# Reading a nanobody interface, swap by swap

The target is pyrimidine/purine nucleoside phosphorylase, a small enzyme that uses phosphate to cleave nucleosides. The site considered here is a stretch of beta strands and adjoining loops, where aromatic side chains lie beside charged ones.

Target sequence: MLAHKTYFEGKVQSVGFERNGRRATVGVVDAGEFHFGTEAAERMTVVSGELWAKLPGESAWRAFPAGTTFEVPAKSGFDVKASVPAAYLCEFL

Starting nanobody (VHH) sequence: EVQLVESGGGVVQPGGSLRLSCAASGFTFSNYTMSWVRQAPGKGPEWVSAILPSTGTGYYADSVKGRFTISRDNSKNTLYLQMNSLRPEDTALYYCAKDYGPNYEPYGDISSQGTLVTVSS

Backbone model:
Amino acid sequence: MLAHKTYFEGKVQSVGFERNGRRATVGVVDAGEFHFGTEAAERMTVVSGELWAKLPGESAWRAFPAGTTFEVPAKSGFDVKASVPAAYLCEFL
Amino acid sequence: EVQLVESGGGVVQPGGSLRLSCAASGFTFSNYTMSWVRQAPGKGPEWVSAILPSTGTGYYADSVKGRFTISRDNSKNTLYLQMNSLRPEDTALYYCAKDYGPNYEPYGDISSQGTLVTVSS
């Protein structure tokens, strides 16, 4: 079953699903800055637009345009910002 | 193990104020979004407020905006909720939560106890 979730007064929204026994979410981030935590390790793929992320252990923001991917370890987190709406796929590893 | 213990609930008249506290342990408090969730009698859980770890920015449900203020003290591993201009509809059991944010349940790890707030005339 698809699971719709909203965060930060609707500025981040996602639809969760399961495929081949693996959980994933597709989400949209509106313009703004947000914190994403991780329980499991995650692979984040930007599907549309561009996300900037500050990854664990890094002091600088990195740009991730559509088609790019980054991974974040379990029990961690990362900061995200976007200047316009951007879409992502999150795969739980 | 994650432990979240709320305090500060009580009985107040409409228009009154209360300050809730949540003592946290068993995880790195400063790394997580923290949230307040409430459950009124006969209703499901309702998200009230969240506070980001990195910026300290607070977010609020429309029903409490302008009346409630979320804050945290990372040196004391404590989350706070200042509730002003309380109304009878704010009556609920209030829980704090370790919130993983997007891609997870909106109120990840919730305390089992909660603290009761009753607003009655």

Read every effect on binding as a prediction, since the structures and outcomes are computed rather than measured. Numbering runs sequentially along each chain, with no antibody scheme.

The binder's third antigen-binding loop, CDR3, lies across target strand residues such as Y7, F36, Y88 and F92, while CDR2 and its neighbors meet target F8, E9 and H35. Each candidate is built on the current lead, the best design so far, and compared with it. The starting design is the first lead.

## N103V

Q: N103V: keep or toss, going by predicted binding?

A: Toss; predicted binding worsens sharply. Binder N103, in CDR3, hydrogen-bonds to target T25 and Y88 and nestles against them and C90 and F92, while its backbone bonds to target Y7. Valine is similar in size, but it branches close to the backbone and has no polar group, which probably suits those hydroxyl-bearing partners poorly. The variant has no reliable modeled placement on the target.

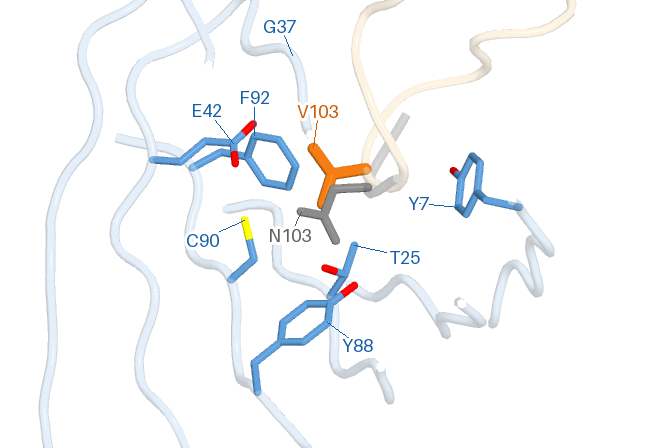
Binder swap N103V, with the old side chain in gray, the new one in orange and target residues, including T25, Y88 and F92, in blue. Dashes in these pictures mark polar contacts in a single prediction; the description keeps to bonds found in a majority of the models.

## P102M

Q: Is the P102M variant predicted to enhance binding to the target?

A: No, it is predicted to reduce binding greatly. Binder P102 sits against a hydrophobic cluster formed by target Y7, F8, V12 and F36. Methionine is hydrophobic too, yet it yields no convincing complex. The cluster may need proline's compact ring, and the loop may need its stiffness.

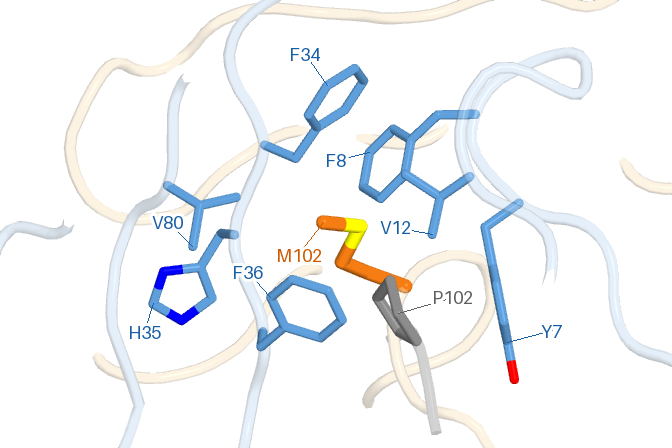
Binder swap P102M among target Y7, F8, V12 and F36.

## Y100H

Q: Does the Y100H variant show higher predicted affinity than the current lead?

A: No, comparable, so tyrosine stays. Binder Y100 makes a backbone-to-backbone hydrogen bond with target G37, and both touches and hydrogen-bonds to target E39. Histidine preserves these interactions and also leans on target G37 and T38. Either polar ring appears able to do the job.

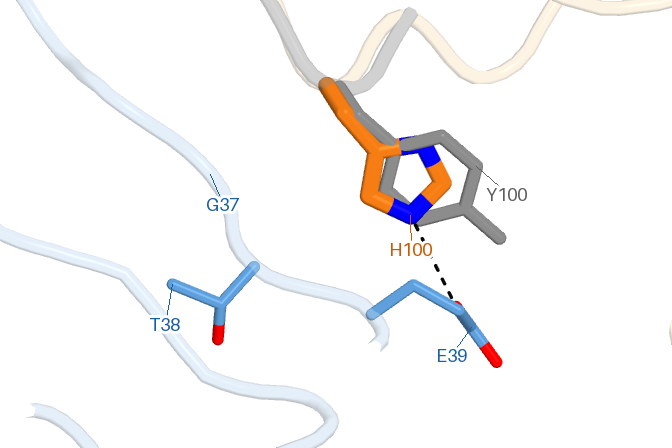
Binder swap Y100H beside target G37, T38 and E39.

## G101V

Q: Which predicted bin fits G101V: stronger binder, weaker binder or no change?

A: Weaker binder, by a wide margin. Binder G101 only grazes target Y7, but with valine there the nanobody cannot be placed with confidence. Glycine takes up little room and allows unusual backbone angles, and either property could matter in the middle of this loop.

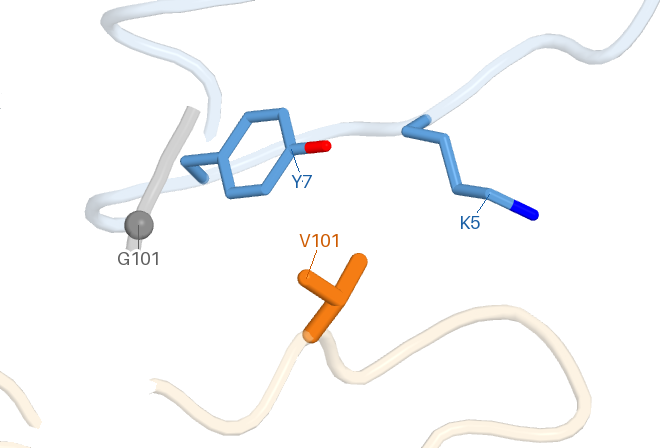
Binder swap G101V, laid onto the earlier design's pose, near target K5 and Y7.

## G101N

Q: G101N: keep or toss, as far as modeled binding goes?

A: Toss; modeled binding is much worse. Asparagine is polar and tolerates glycine-like backbone angles better than valine does. Even so, the light touch on target Y7 gives way to an uncertain complex, which suggests that valine's greasiness and branching are not the whole problem.

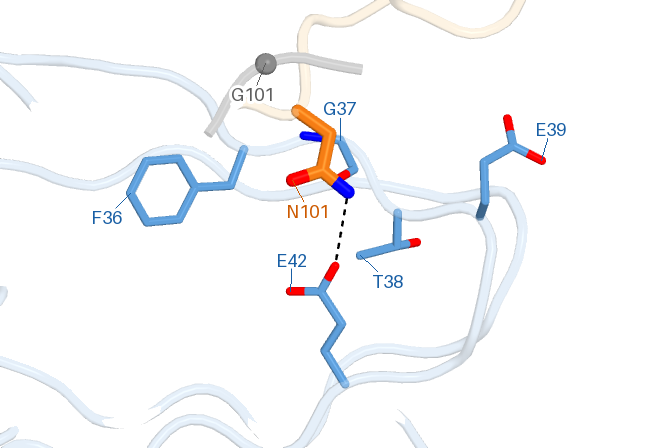
Binder swap G101N with target F36, G37, T38, E39 and E42.

## P53S

Q: Should we expect P53S to enhance binding to the target?

A: No, expected binding falls steeply. Binder P53, in CDR2, rests against target H35, and the serine variant finds no dependable binding arrangement. Serine offers less nonpolar surface and a freer backbone, so it may cost both the contact and the shape of the loop.

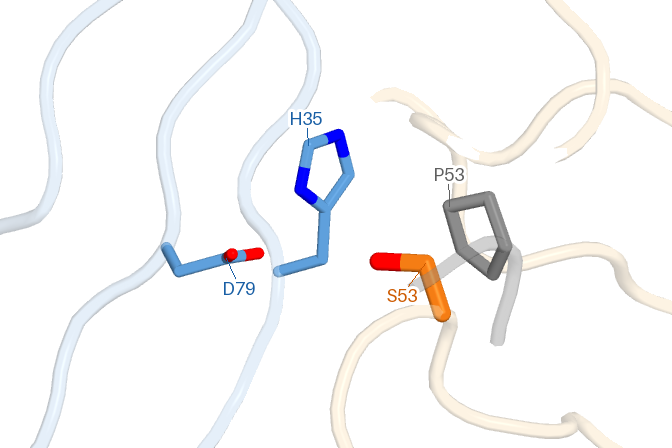
Binder swap P53S near target H35 and D79.

## G101M

Q: Is the computed affinity of G101M enhanced over the current lead?

A: No, greatly diminished. Methionine is unbranched and can bend around obstacles, but putting it where binder G101 brushes target Y7 again leaves the complex unresolved. A flexible side chain apparently cannot stand in for having none.

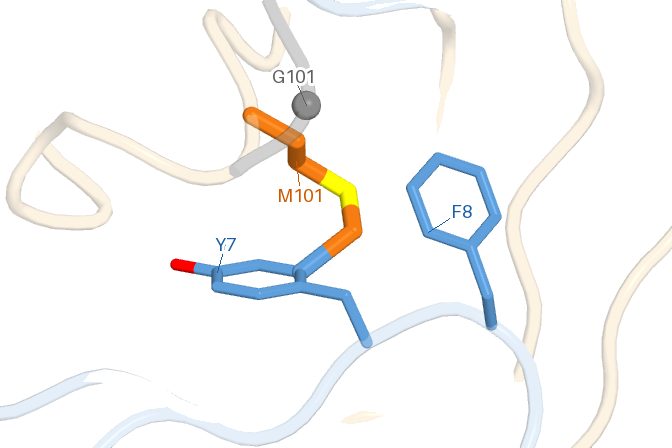
Binder swap G101M next to target Y7 and F8.

## N103Y

Q: Where do the predictions sort N103Y: stronger binder, weaker binder or no change?

A: A much weaker binder. Unlike valine, tyrosine has a side chain that can hydrogen-bond, but its hydroxyl lies at the far end of a large ring. It probably cannot reproduce the close fit of asparagine against target T25 and Y88, although the model is too uncertain to show new contacts.

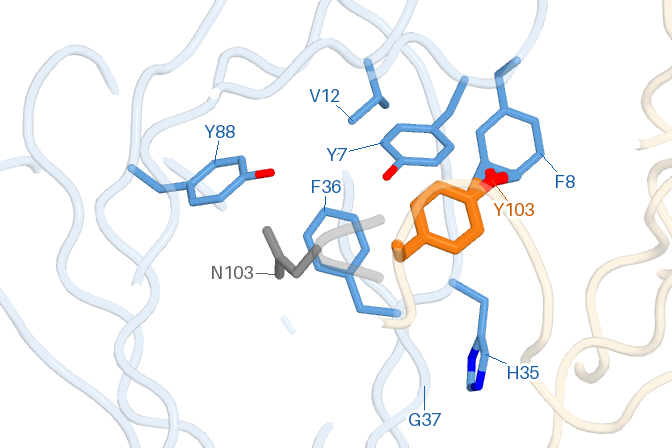
Binder swap N103Y with target Y7, F8, F36 and Y88.

## N31G/G56L

Q: N31G/G56L: keep or toss, on predicted binding?

A: Keep; predicted binding improves, and both swaps enter the current lead. Binder position 31, in CDR1, hydrogen-bonds to target H35 through its backbone, whether it is asparagine or glycine. Binder position 56, in CDR2, has no lasting target contact before or after. The contacts do not explain the gain, and neither swap can be credited alone.

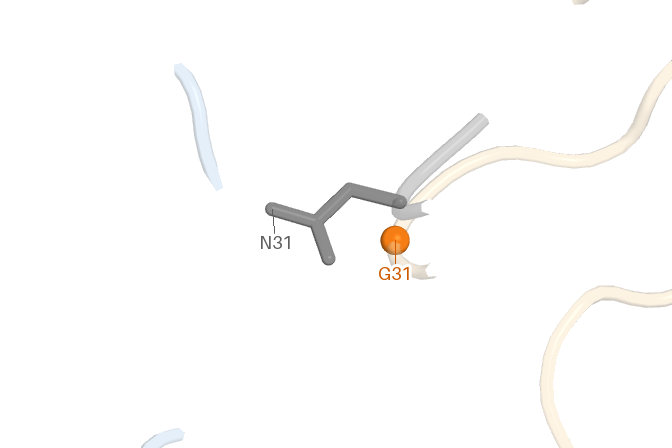
Binder swap N31G, with no target residue close enough to be drawn.

## G101F

Q: Does the G101F variant enhance modeled binding to the target?

A: No, it reduces modeled binding severely. In the current lead, binder G101 skims target Y7 and H35. With phenylalanine, no trustworthy complex emerges. As with the smaller replacements, crowding or a distorted CDR3 backbone is a plausible cause.

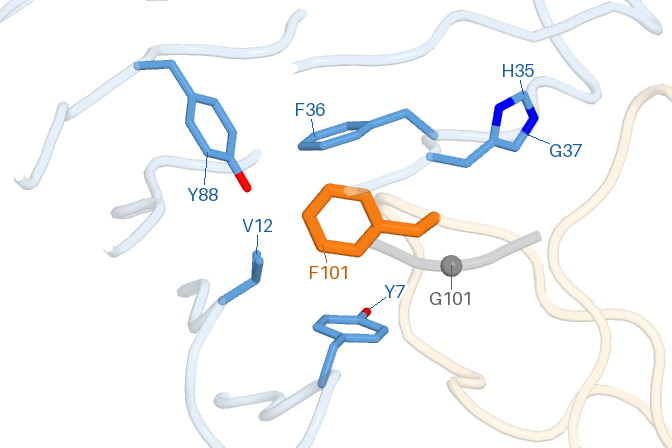
Binder swap G101F amid target Y7, V12, H35 and F36.

## Y59H

Q: Does Y59H show enhanced predicted affinity over the current lead?

A: Yes, enhanced, and this candidate becomes the current lead. Binder Y59, at the end of CDR2, lies against target F8 and E9 and hydrogen-bonds to the backbone of target E33. Histidine keeps that bond and the F8 contact, but trades E9 for target F34. The smaller ring may settle better against these phenylalanines. Elsewhere, binder T55 comes to rest on target E33, and binder G31 loses its backbone bond to target H35.

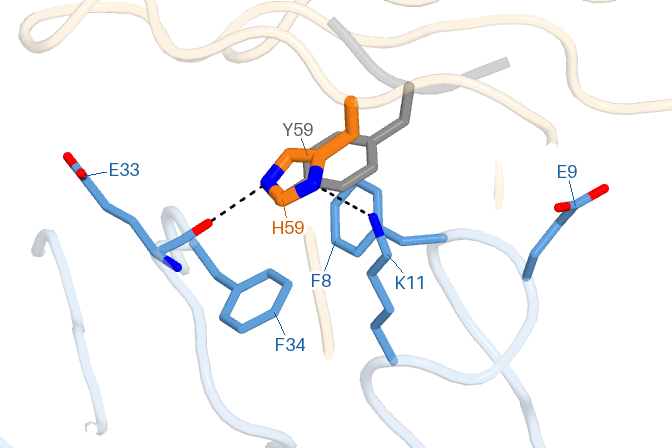
Binder swap Y59H beside target F8, E9, E33 and F34.

## N103W

Q: Is N103W computed to be a stronger binder, a weaker binder or no different?

A: A far weaker binder. Binder N103 still hydrogen-bonds to target T25 and Y88, with target F36 and C90 alongside. Tryptophan gives no credible bound arrangement. Taken with valine and tyrosine, this suggests that the spot calls for a side chain that is both small and polar.

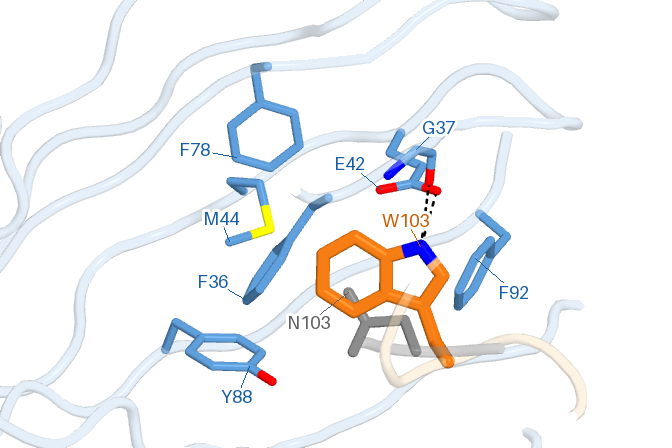
Binder swap N103W with target F36, M44, Y88 and F92.

## H59F

Q: H59F: keep or toss, judging by computed binding?

A: Keep; computed binding improves, so F59 goes into the current lead. Phenylalanine gives up histidine's hydrogen bond to the target E33 backbone, but it touches target F8, E9 and F34 together. Since tyrosine also makes that bond and ranks lower still, ring packing seems to matter more here.

Other contacts shift too and may contribute. Binder G31 regains its bond to target H35, binder Y32 bonds to the target K75 backbone, and binder L52 meets target F8. Binder W47 and A50 leave target F8, and W47 also leaves target E9.

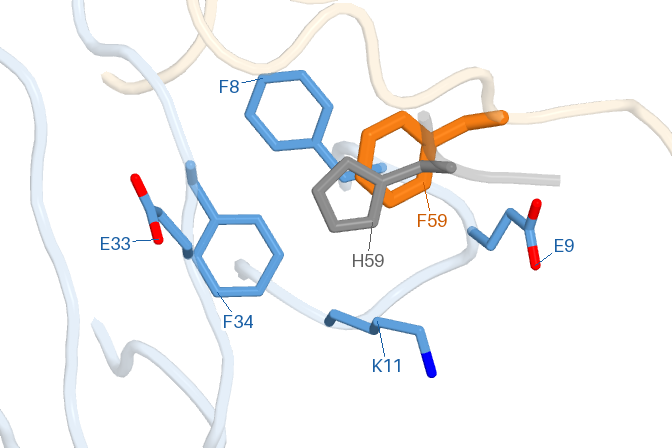
Binder swap H59F beside target F8, E9, E33 and F34.

## G101N/P102E

Q: Is G101N/P102E predicted to enhance binding to the target?

A: No, predicted binding drops drastically, and the placement on the target becomes uncertain. Glutamate brings a charge to where binder P102 meets target Y7, F8, V12 and F36, which is likely unfavorable. However, G101N alone is already very costly in the starting design, so the share due to P102E is unknown.

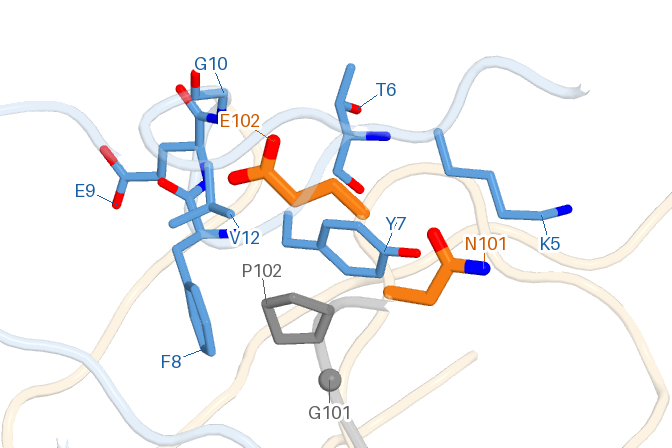
Binder swaps G101N/P102E, laid onto the earlier design's pose, near target Y7, F8, E9 and V12.

## Y104S

Q: Which bin does Y104S fall into by prediction: stronger binder, weaker binder or no change?

A: Weaker binder. Binder Y104 lies against target T38, E39, E42 and F92. It hydrogen-bonds to target E42 and the backbone of E39 and A40, and its own backbone bonds to target Y7. Serine makes only glancing contact with target K5, Y7, G37 and E42, and seems too short to fill the space. Next door, binder N103 trades its packing on target T25 for F36.

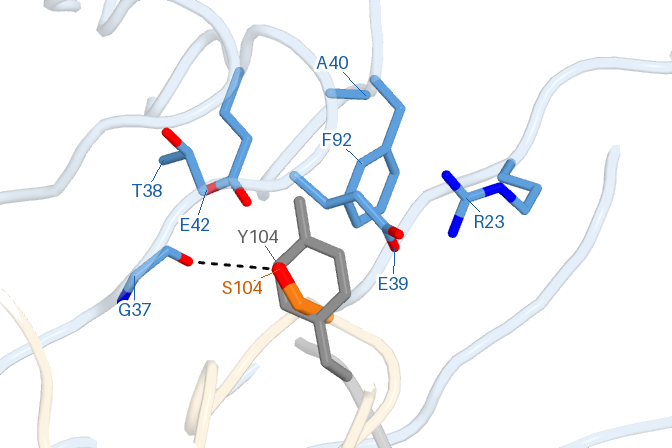
Binder swap Y104S with target T38, E39, A40, E42 and F92.

## Y107G

Q: Does the Y107G variant have greater modeled affinity than the current lead?

A: Yes, greater, and it takes over as the current lead. Neither tyrosine nor glycine at this CDR3 position stays in contact with the target. Elsewhere, binder S54 loses its hydrogen bond to target D79, and binder Y104 stops packing against target E42 while still bonding to it. These changes do not account for the improvement. Glycine may let the loop sit more comfortably, but that is conjecture.

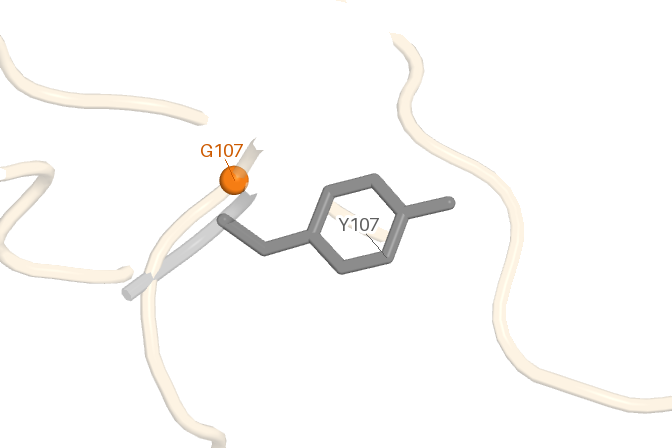
Binder swap Y107G, with no target residue near enough to appear.

## Y104R

Q: Y104R: keep or toss, in terms of expected binding?

A: Toss; expected binding worsens. Arginine keeps the backbone bond to target Y7 and the contact with target F92, and it forms a salt bridge with target E42. But it loses tyrosine's hold on target T38, E39 and A40, and puts its positive charge near target R23. As with serine, losing the fit against that stretch appears costly, even with a salt bridge in exchange.

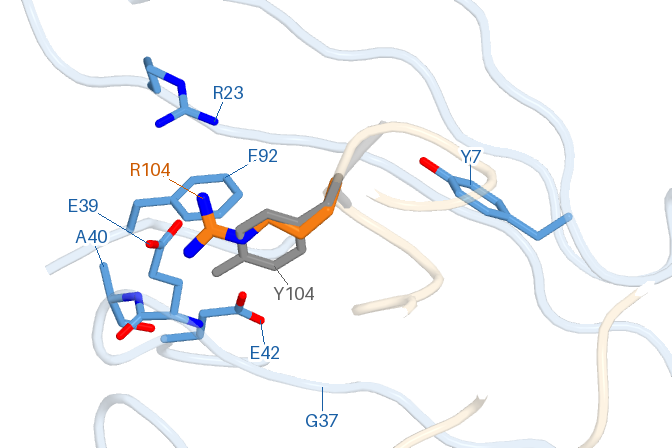
Binder swap Y104R with target Y7, R23, E42 and F92.

## T55R

Q: Does T55R enhance computed binding to the target?

A: No, it reduces computed binding. Binder T55, in CDR2, rests on target E33. Arginine could in principle pair with that glutamate, but in the model it makes no persistent target contact. The swap seems to give up a close fit and get nothing back.

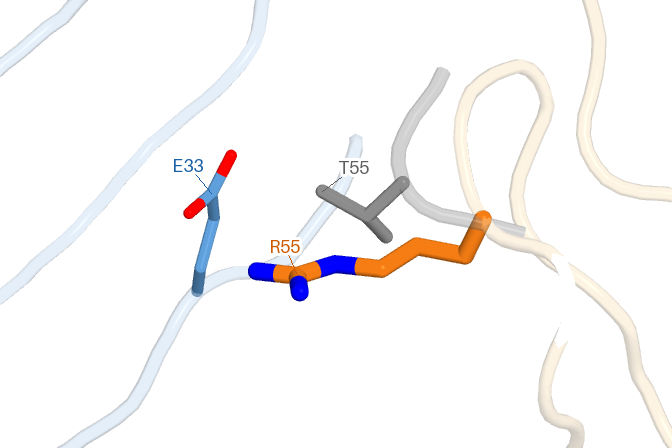
Binder swap T55R near target E33.

## Y100D

Q: How do the predictions class Y100D: stronger binder, weaker binder or no change?

A: Weaker binder, by a long way. Binder Y100 lies along target G37, T38 and E39, with its backbone bonded to that of G37. The aspartate variant cannot be reliably positioned. Since histidine is tolerated in the starting design, the likely problems are the missing ring, a negative charge beside target E39, or both.

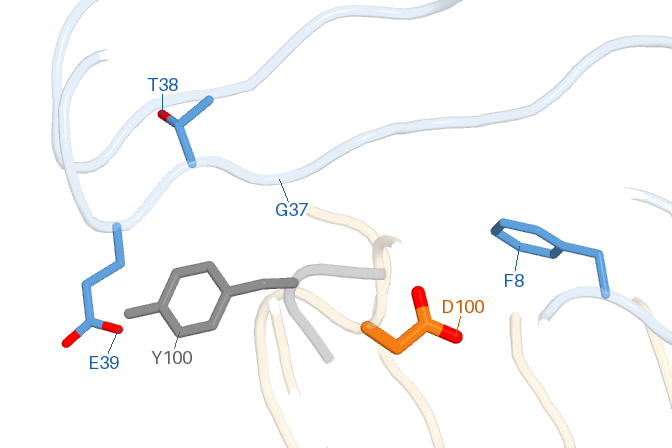
Binder swap Y100D with target F8, G37, T38 and E39.

## The resulting design

The best design overall is the Y107G candidate, which carries N31G/G56L/Y59F/Y107G relative to the start. Its predicted binding is far better than the starting design's, and its interface is modeled with confidence.

Final sequence: EVQLVESGGGVVQPGGSLRLSCAASGFTFSGYTMSWVRQAPGKGPEWVSAILPSTLTGFYADSVKGRFTISRDNSKNTLYLQMNSLRPEDTALYYCAKDYGPNYEPGGDISSQGTLVTVSS

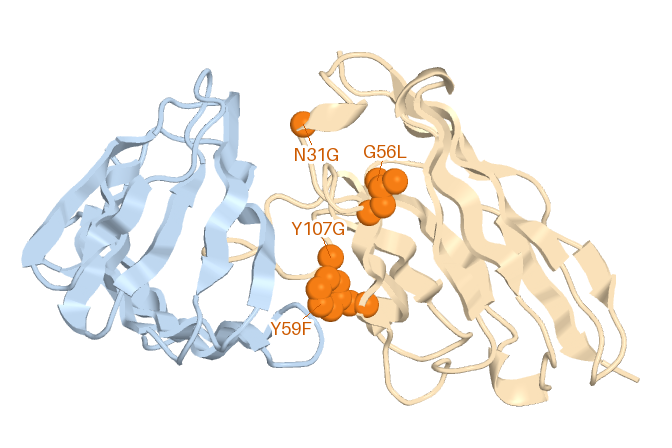
The whole final complex, with the target in pale blue, the binder in pale orange and the side chains that differ from the start as orange spheres.

## What this target wants from a binder

The predictions favor an interface built around binder positions 100 to 104. Position 100 suits a polar ring, tyrosine or histidine, along target G37 to E39. Glycine is preferred at 101, and proline at 102 against target Y7, F8, V12 and F36. Position 103 suits a small polar amide beside target T25 and Y88, and 104 suits a tyrosine that reaches target E39, A40 and E42.

Around CDR2, the models favor binder P53 on target H35, binder T55 on target E33, and a nonpolar ring at binder 59 against target F8, E9 and F34. They also favor glycine at binder 107 and the G31/L56 pair, for reasons the contacts leave open. Salt bridges from binder K65 to target E9 and from binder E105 to target K5 appear in both the starting and final models, though no swap tests them.

The changes to avoid, by these predictions, are adding a side chain at binder 101, replacing P53 or P102, putting a bulky or nonpolar residue at 103, shortening 104 and placing an acid at 100. Arginine at 55 or 104 is also disfavored despite the nearby target glutamates, so a close fit appears to count for more there than an opposite charge.